Biochemist: What is the target, and where is the site?

Structural biologist: It is a bacterial DUF393 domain-containing protein, or possibly one domain of it. The site is mostly helical, with nonpolar patches among arginines.

Biochemist: The target sequence is: MLTHRCNRFVVLLTGMRHYTTEQLLAVMQERRYPPLLRAAALRWLIHWAPLEVTKGAPYLQRRRYVRQHYHV

The starting design, a 78-residue minibinder with three helices, is: HFEELFKLSPKGDRMMSKLLDKSLPRLRKAGKDVEKAEAALAKGKKGAKKKVAKAEKNFSKVITEISKELDDAAAAVQ

Folding the sequences together gives this model.
């Protein structure tokens, strides 16, 4: 937890830990989500699960189309 | 109040969106190159270990570059 900083991107990054890799991949790839939120999702993913980003785009696009319950 | 954490001006949104559009193909290509090299290694192809090491080094470089670009862009637009 940041104790004395007000950096919105870092706060968003800290929050990414509460979401699954699948949820973050979905957020990162959908242009409907705010770009800063998408950037935080991508930034988290390339640190913790970088190869999942390379594998998921076409498959996640189809699942996203079927599942449209993304929370923002 | 959560929405305020990621709200940007229209210009900031466009700048970040463009960066995301360019970054994802770069990352995916670098990752696919790792996967191709690893597949060649699994098949026992000569020189595959060197190709894996090179692809992994490039993937790490691309990750580092994109991370910096995202951090810099986020600082600039907020």

Structural biologist: Every structure and binding effect here is computed rather than measured. Each round mutates the incumbent, the best binder so far, and the contact partners I name are target residues.

Biochemist: What does L27Y/R28H/V77H do?

Structural biologist: In binder helix 2, Leu27 touches target Ile46 and Val53, while Arg28 hydrogen-bonds to Gln29 and the Val53 backbone. Binder Val77 grazes Arg8. The variant is predicted to bind much more weakly. Tyr27 reaches from Leu42 to Thr54, but His28 loses those hydrogen bonds, and no single mutation can be blamed.

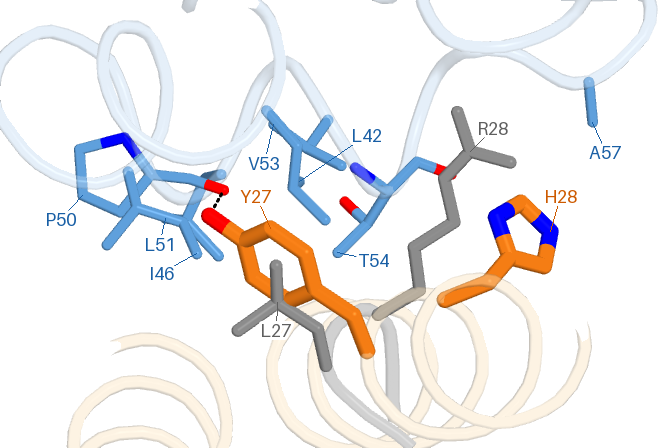
L27Y and R28H near target Ile46, Val53 and Thr54, with old side chains gray, new ones orange and target residues blue. Throughout, dashed lines are the polar contacts of just the one model drawn; the discussion ignores those that don't recur across predictions.

Biochemist: And L20E/L24E/R28F?

Structural biologist: Besides Arg28, this replaces binder Leu20, which rests on target Pro35, Arg38 and Ala39, and Leu24, on Met28. By the model, it is far less likely to bind. No reliable pose emerges, perhaps because burying carboxylates is costly.

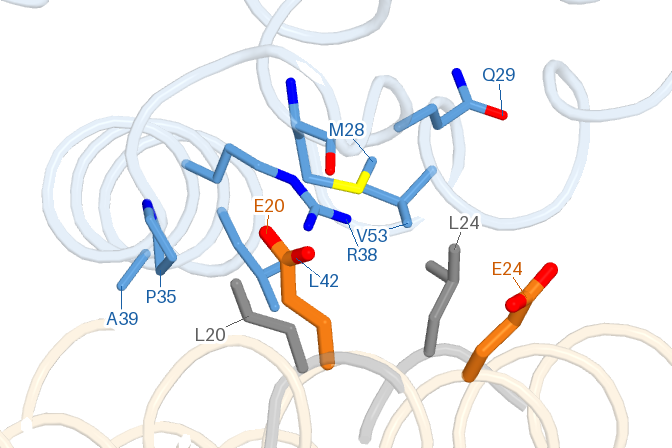
L20E and L24E, overlaid on the incumbent's pose, near target Met28, Pro35 and Ala39.

Biochemist: What about E56R?

Structural biologist: Glu56, in binder helix 3, has no lasting partner. Predicted binding is essentially unchanged. Arg56 finds none either, which probably explains why the charge reversal is tolerated.

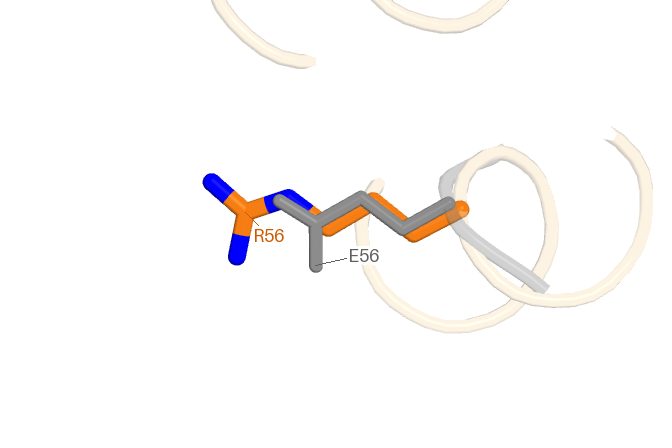
E56R, with no target residue close enough to draw.

Biochemist: What happens with L27G?

Structural biologist: It removes the side chain lying against target Ile46 and Val53. The design is predicted to bind more weakly. Gly27 only brushes Thr54; it probably leaves a nonpolar surface uncovered and loosens the helix.

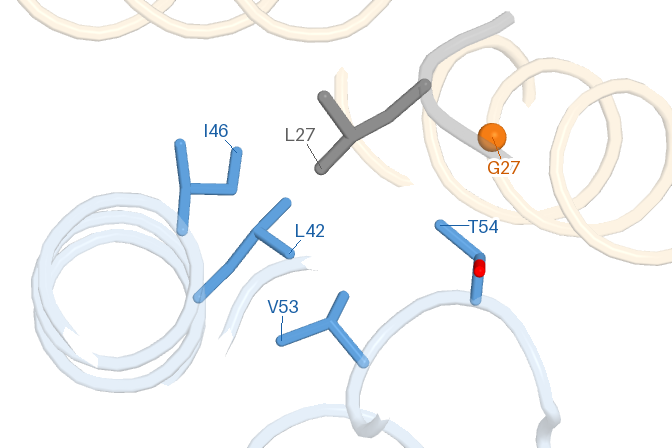
L27G beside target Ile46, Val53 and Thr54.

Biochemist: How does R28H/F59T/Q78M fare?

Structural biologist: Along with Arg28, it changes binder Phe59, on target Pro50, Leu51 and Thr54, and terminal Gln78, hydrogen-bonded to Asn7 and the Phe9 backbone. It is about as likely to bind, by the model. His28 and Thr59 hardly reach the target, but Met78 lies against Arg8, Phe9 and Leu36, possibly compensating. So His28 alone may not explain the first round.

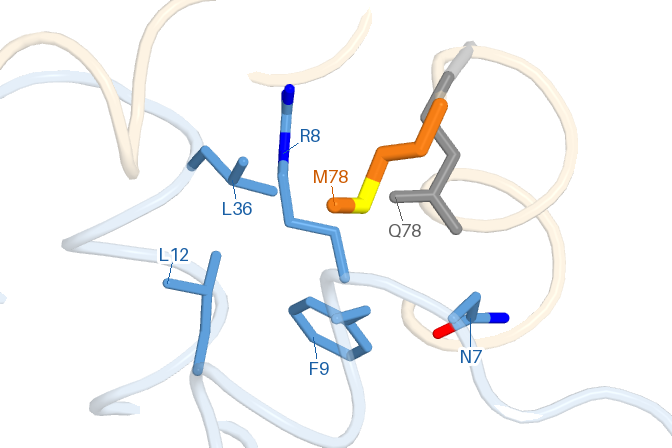
Q78M near target Arg8, Phe9 and Leu36.

Biochemist: And L70I?

Structural biologist: Leu70, in binder helix 3, meets target Leu42 and Arg43. Predicted binding holds steady. Ile70 keeps both and adds Phe9, so either isomer seems to fit.

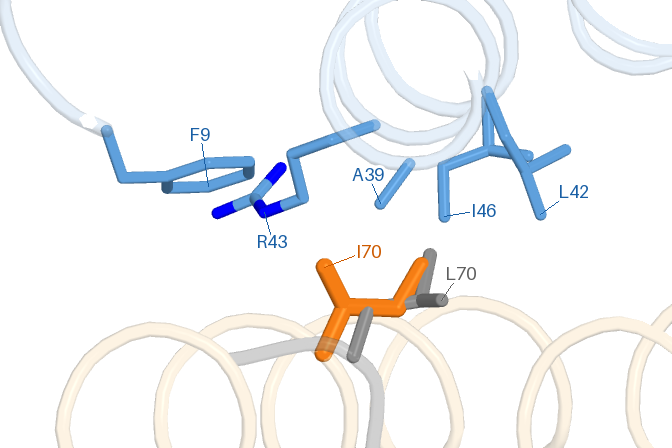
L70I with target Phe9, Leu42 and Arg43.

Biochemist: What of F6I/L8Q/L70A?

Structural biologist: Phe6, in binder helix 1, covers target Leu12, Pro34 and Leu37; Leu8, in the following loop, touches Leu36; Leu70 meets Leu42 and Arg43. The model makes this variant far less likely to bind. It has no dependable pose, plausibly because several nonpolar contacts are reduced at once.

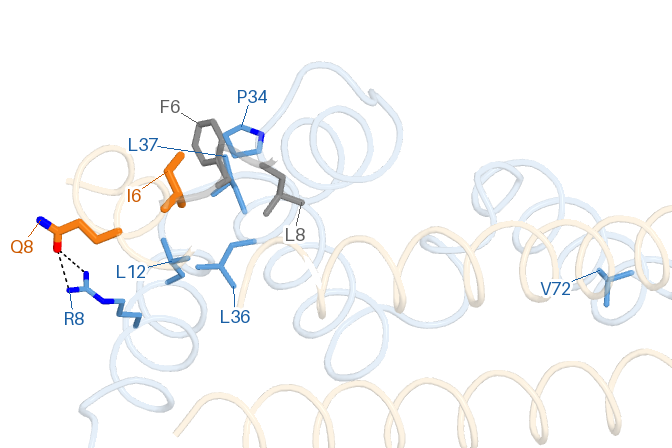
F6I and L8Q near target Leu12, Pro34, Leu36 and Leu37.

Biochemist: What does L24I do?

Structural biologist: Binder Leu24 sits against target Met28. The variant is predicted to bind more tightly and becomes the incumbent. Ile24 keeps that partner, while binder Arg28 adds packing against Val53. The different branching may fit better, though the contacts explain little.

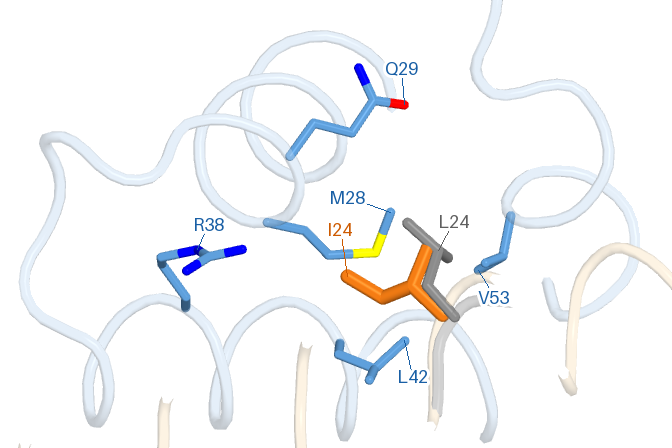
L24I near target Met28 and Val53.

Biochemist: Next, M16N/S67V/Q78V?

Structural biologist: Binder Met16 covers target Pro35, Leu36 and Ala39, Ser67 touches Arg43, and Gln78 now hydrogen-bonds to the Arg8 and Phe9 backbone. Much weaker binding is predicted. The pose shifts: Val67 adds Ile46, but Asn16 lets go and Val78 only skims Arg8. Losing both nonpolar cover and hydrogen bonds may be responsible.

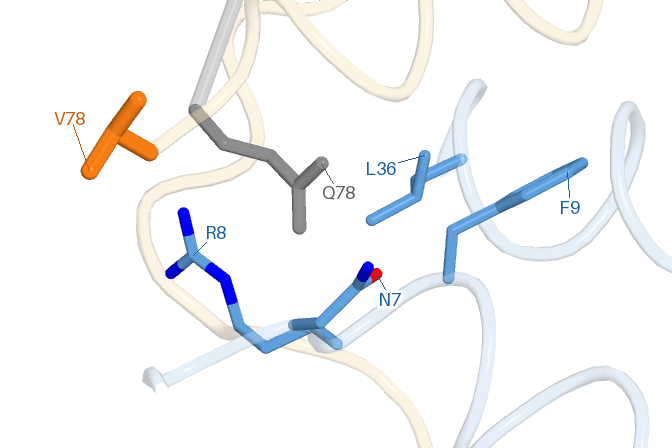
Q78V beside target Asn7, Arg8 and Phe9.

Biochemist: And F6H/S17D/R28Q?

Structural biologist: Binder Phe6 covers the target's Leu12 patch, Ser17 grazes Pro35 and Arg38, and Arg28 engages Gln29, Val53 and Thr54. By the model, binding is about equally likely. His6 retains only Pro34, and Gln28 only Val53, including the backbone hydrogen bond. A new salt bridge from Asp17 to Arg38 may offset the losses.

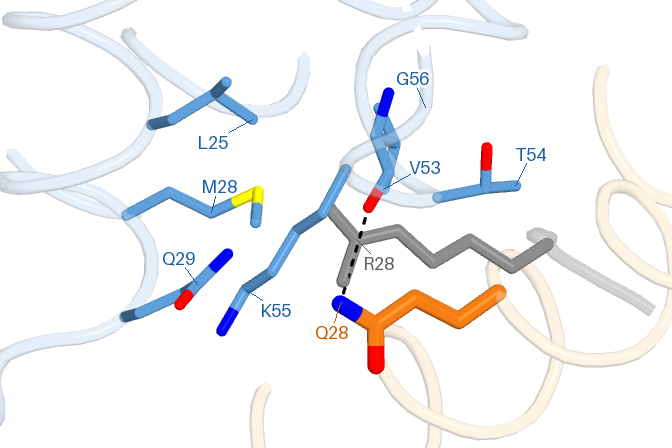
R28Q near target Gln29, Val53 and Thr54.

Biochemist: How about K7M/I63V/A74H?

Structural biologist: Binder Lys7 hydrogen-bonds through its backbone to target Arg8, Ile63 touches Pro50, and Ala74 touches Phe9. This variant is predicted to bind far more weakly. Met7 keeps its bond, Val63 shifts to Ile46, and His74 reaches Asn7, Phe9 and Leu36. Binder Gln78 loses its hydrogen bonds to the target backbone, so the histidine may crowd it out.

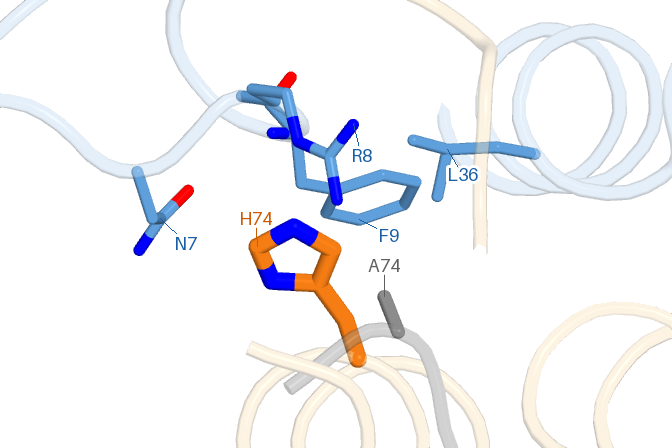
A74H among target Asn7, Phe9 and Leu36.

Biochemist: What comes of E4R/D13F/S23P?

Structural biologist: Binder Glu4 makes a backbone hydrogen bond to target Arg8, Asp13 touches Pro35, and Ser23 grazes Leu42. The result is much less likely to bind, by the model. Phe13 stays on Pro35 and Pro23 meets Leu42, but Arg4 loses the bond. Proline may distort helix 2, where binder Leu27 and Arg28 shed contacts.

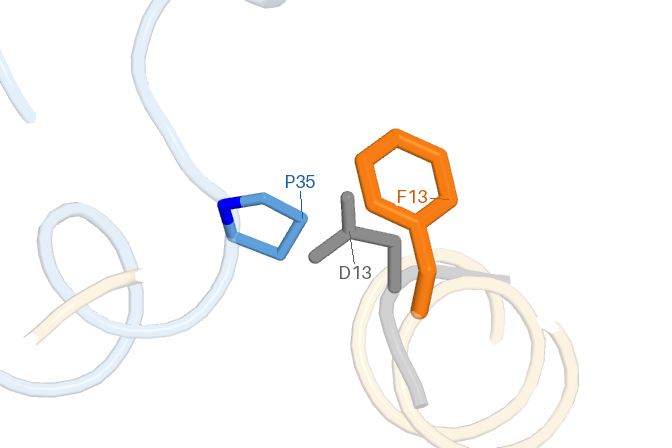
D13F beside target Pro35.

Biochemist: And L20Q/S67N/Q78E?

Structural biologist: Binder Leu20 rests on target Pro35, Arg38 and Ala39, Ser67 on Arg43, and Gln78 on Asn7 through Phe9. Predicted binding is far weaker. Gln20 hydrogen-bonds to the Pro35 and Ala39 backbone, and Asn67 to Arg43, while Glu78 loses Phe9. The new bonds may not repay the cost of burying polar groups.

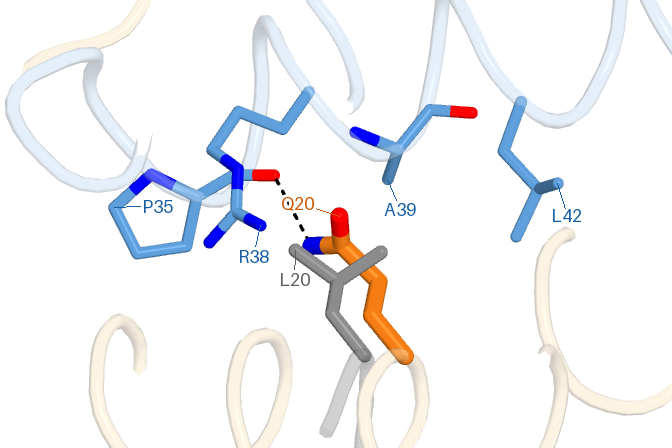
L20Q against target Pro35, Arg38 and Ala39.

Biochemist: What about K32N?

Structural biologist: Binder Lys32 just brushes target Thr54. Binding is predicted to stay much the same. Asn32 is equally peripheral, so little seems to depend on it.

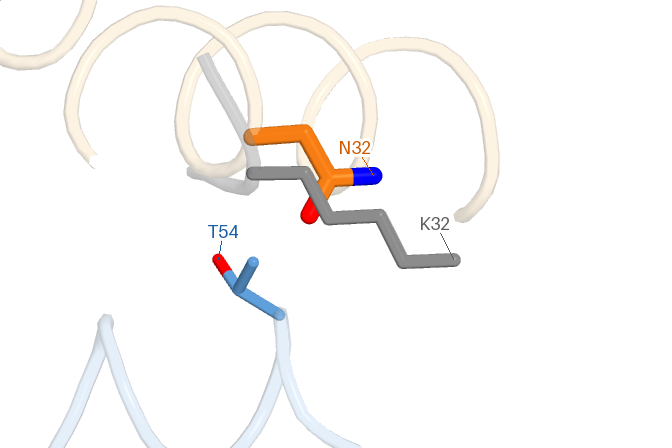
K32N beside target Thr54.

Biochemist: How does L20R/D21N/V77S turn out?

Structural biologist: Besides Leu20, it replaces binder Asp21, salt-bridged to target Arg31, and Val77, at the edge of Arg8. By the model, it is far less likely to bind. No trustworthy pose remains. Arg20 would put positive charge beside target Arg38 just as the salt bridge goes, a plausible cause.

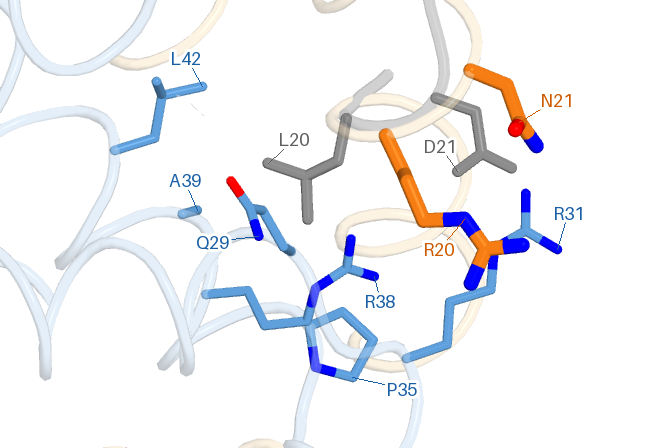
L20R and D21N, overlaid on the incumbent's pose, near target Arg31 and Arg38.

Biochemist: And L5F/L20F/R28D?

Structural biologist: Binder Leu5 touches target Val11 and Leu12, Leu20 lies by Ala39, and Arg28 bonds to Gln29 and Val53. The design is predicted to bind much more weakly. Phe5 meets only Arg8, and Asp28 barely reaches Thr54. Phe20 extends to Met28 and Leu42, but binder Met16 and Asp21 lose contacts, suggesting that its bulk displaces them.

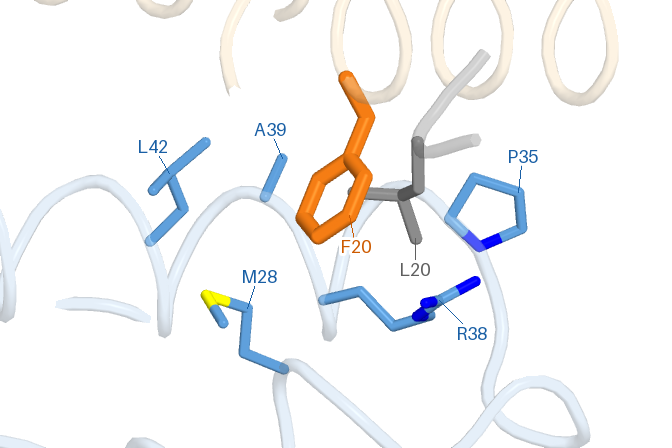
L20F among target Met28, Arg38, Ala39 and Leu42.

Biochemist: What does F6T/A53V/I66V give?

Structural biologist: Binder Phe6 covers target Leu12, Pro34 and Leu37. In binder helix 3, Ala53 has no steady partner and Ile66 grazes Leu42 and Ile46. This variant is more likely to bind, by the model, and takes over as incumbent. Thr6 keeps the ring's partners, Val66 settles on Ile46, and binder Val53 stays clear. Binder Phe2 gains Tyr19, so helix 1 may seat better, but the credit cannot be divided.

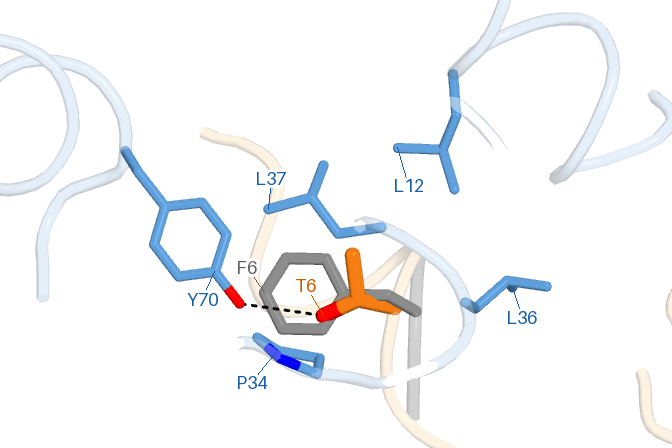
F6T with target Leu12, Pro34 and Leu37.

Biochemist: And L20P?

Structural biologist: Binder Leu20 still lies on target Pro35, Arg38 and Ala39. The model makes the variant far less likely to bind. No convincing pose forms; proline probably both disrupts helix 2 and removes leucine's packing.

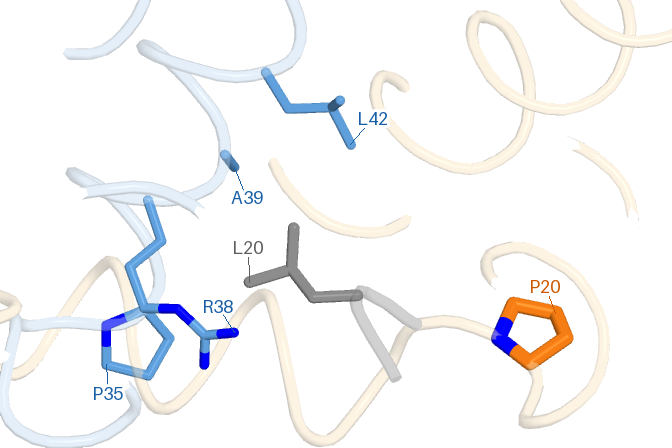
L20P, overlaid on the incumbent's pose, near target Pro35, Arg38 and Ala39.

Biochemist: Which design is best overall?

Structural biologist: The one carrying F6T/L24I/A53V/I66V. It is predicted to bind more tightly than the start, with a confidently modelled interface. Its sequence is: HFEELTKLSPKGDRMMSKLLDKSIPRLRKAGKDVEKAEAALAKGKKGAKKKVVKAEKNFSKVITEVSKELDDAAAAVQ

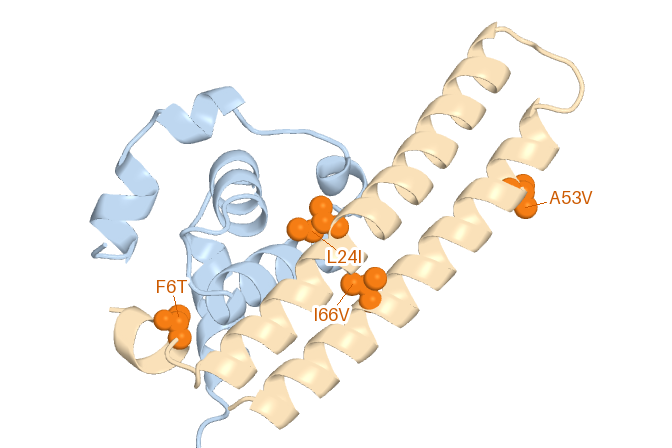
The final complex, with the target pale blue, the binder pale orange and side chains that differ from the start as orange spheres.

Biochemist: So what does this target want from a binder?

Structural biologist: The predictions favor medium-sized nonpolar side chains along helix 2: binder Met16 and Leu20 over target Pro35 and Ala39, Ile24 on Met28, and Leu27 on Leu42 and Ile46. Every variant lacking Leu20 is predicted to bind far more weakly, though only proline appears alone.

Helix 3 adds nonpolar cover, with binder Ile63 and Val66 on target Ile46, leucine or isoleucine at 70 on Leu42, and small Ala74 on Phe9. In helix 1, binder Phe2, Leu5 and Thr6 surround target Leu12, and position 6 needs no ring.

Around these, binder Asp21 and Asp71 pair with target Arg31 and Arg43. Binder Arg28 and Gln78 supply hydrogen bonds, though both can be replaced in some combinations, and positions 32 and 56 appear tolerant.

The predictions argue against proline in helix 2 and glycine at 27. Less firmly, since the evidence comes from combined mutations, they disfavor polar residues at binder positions 16 and 20, and extra bulk at 20, 27 and 74, even when it adds contacts.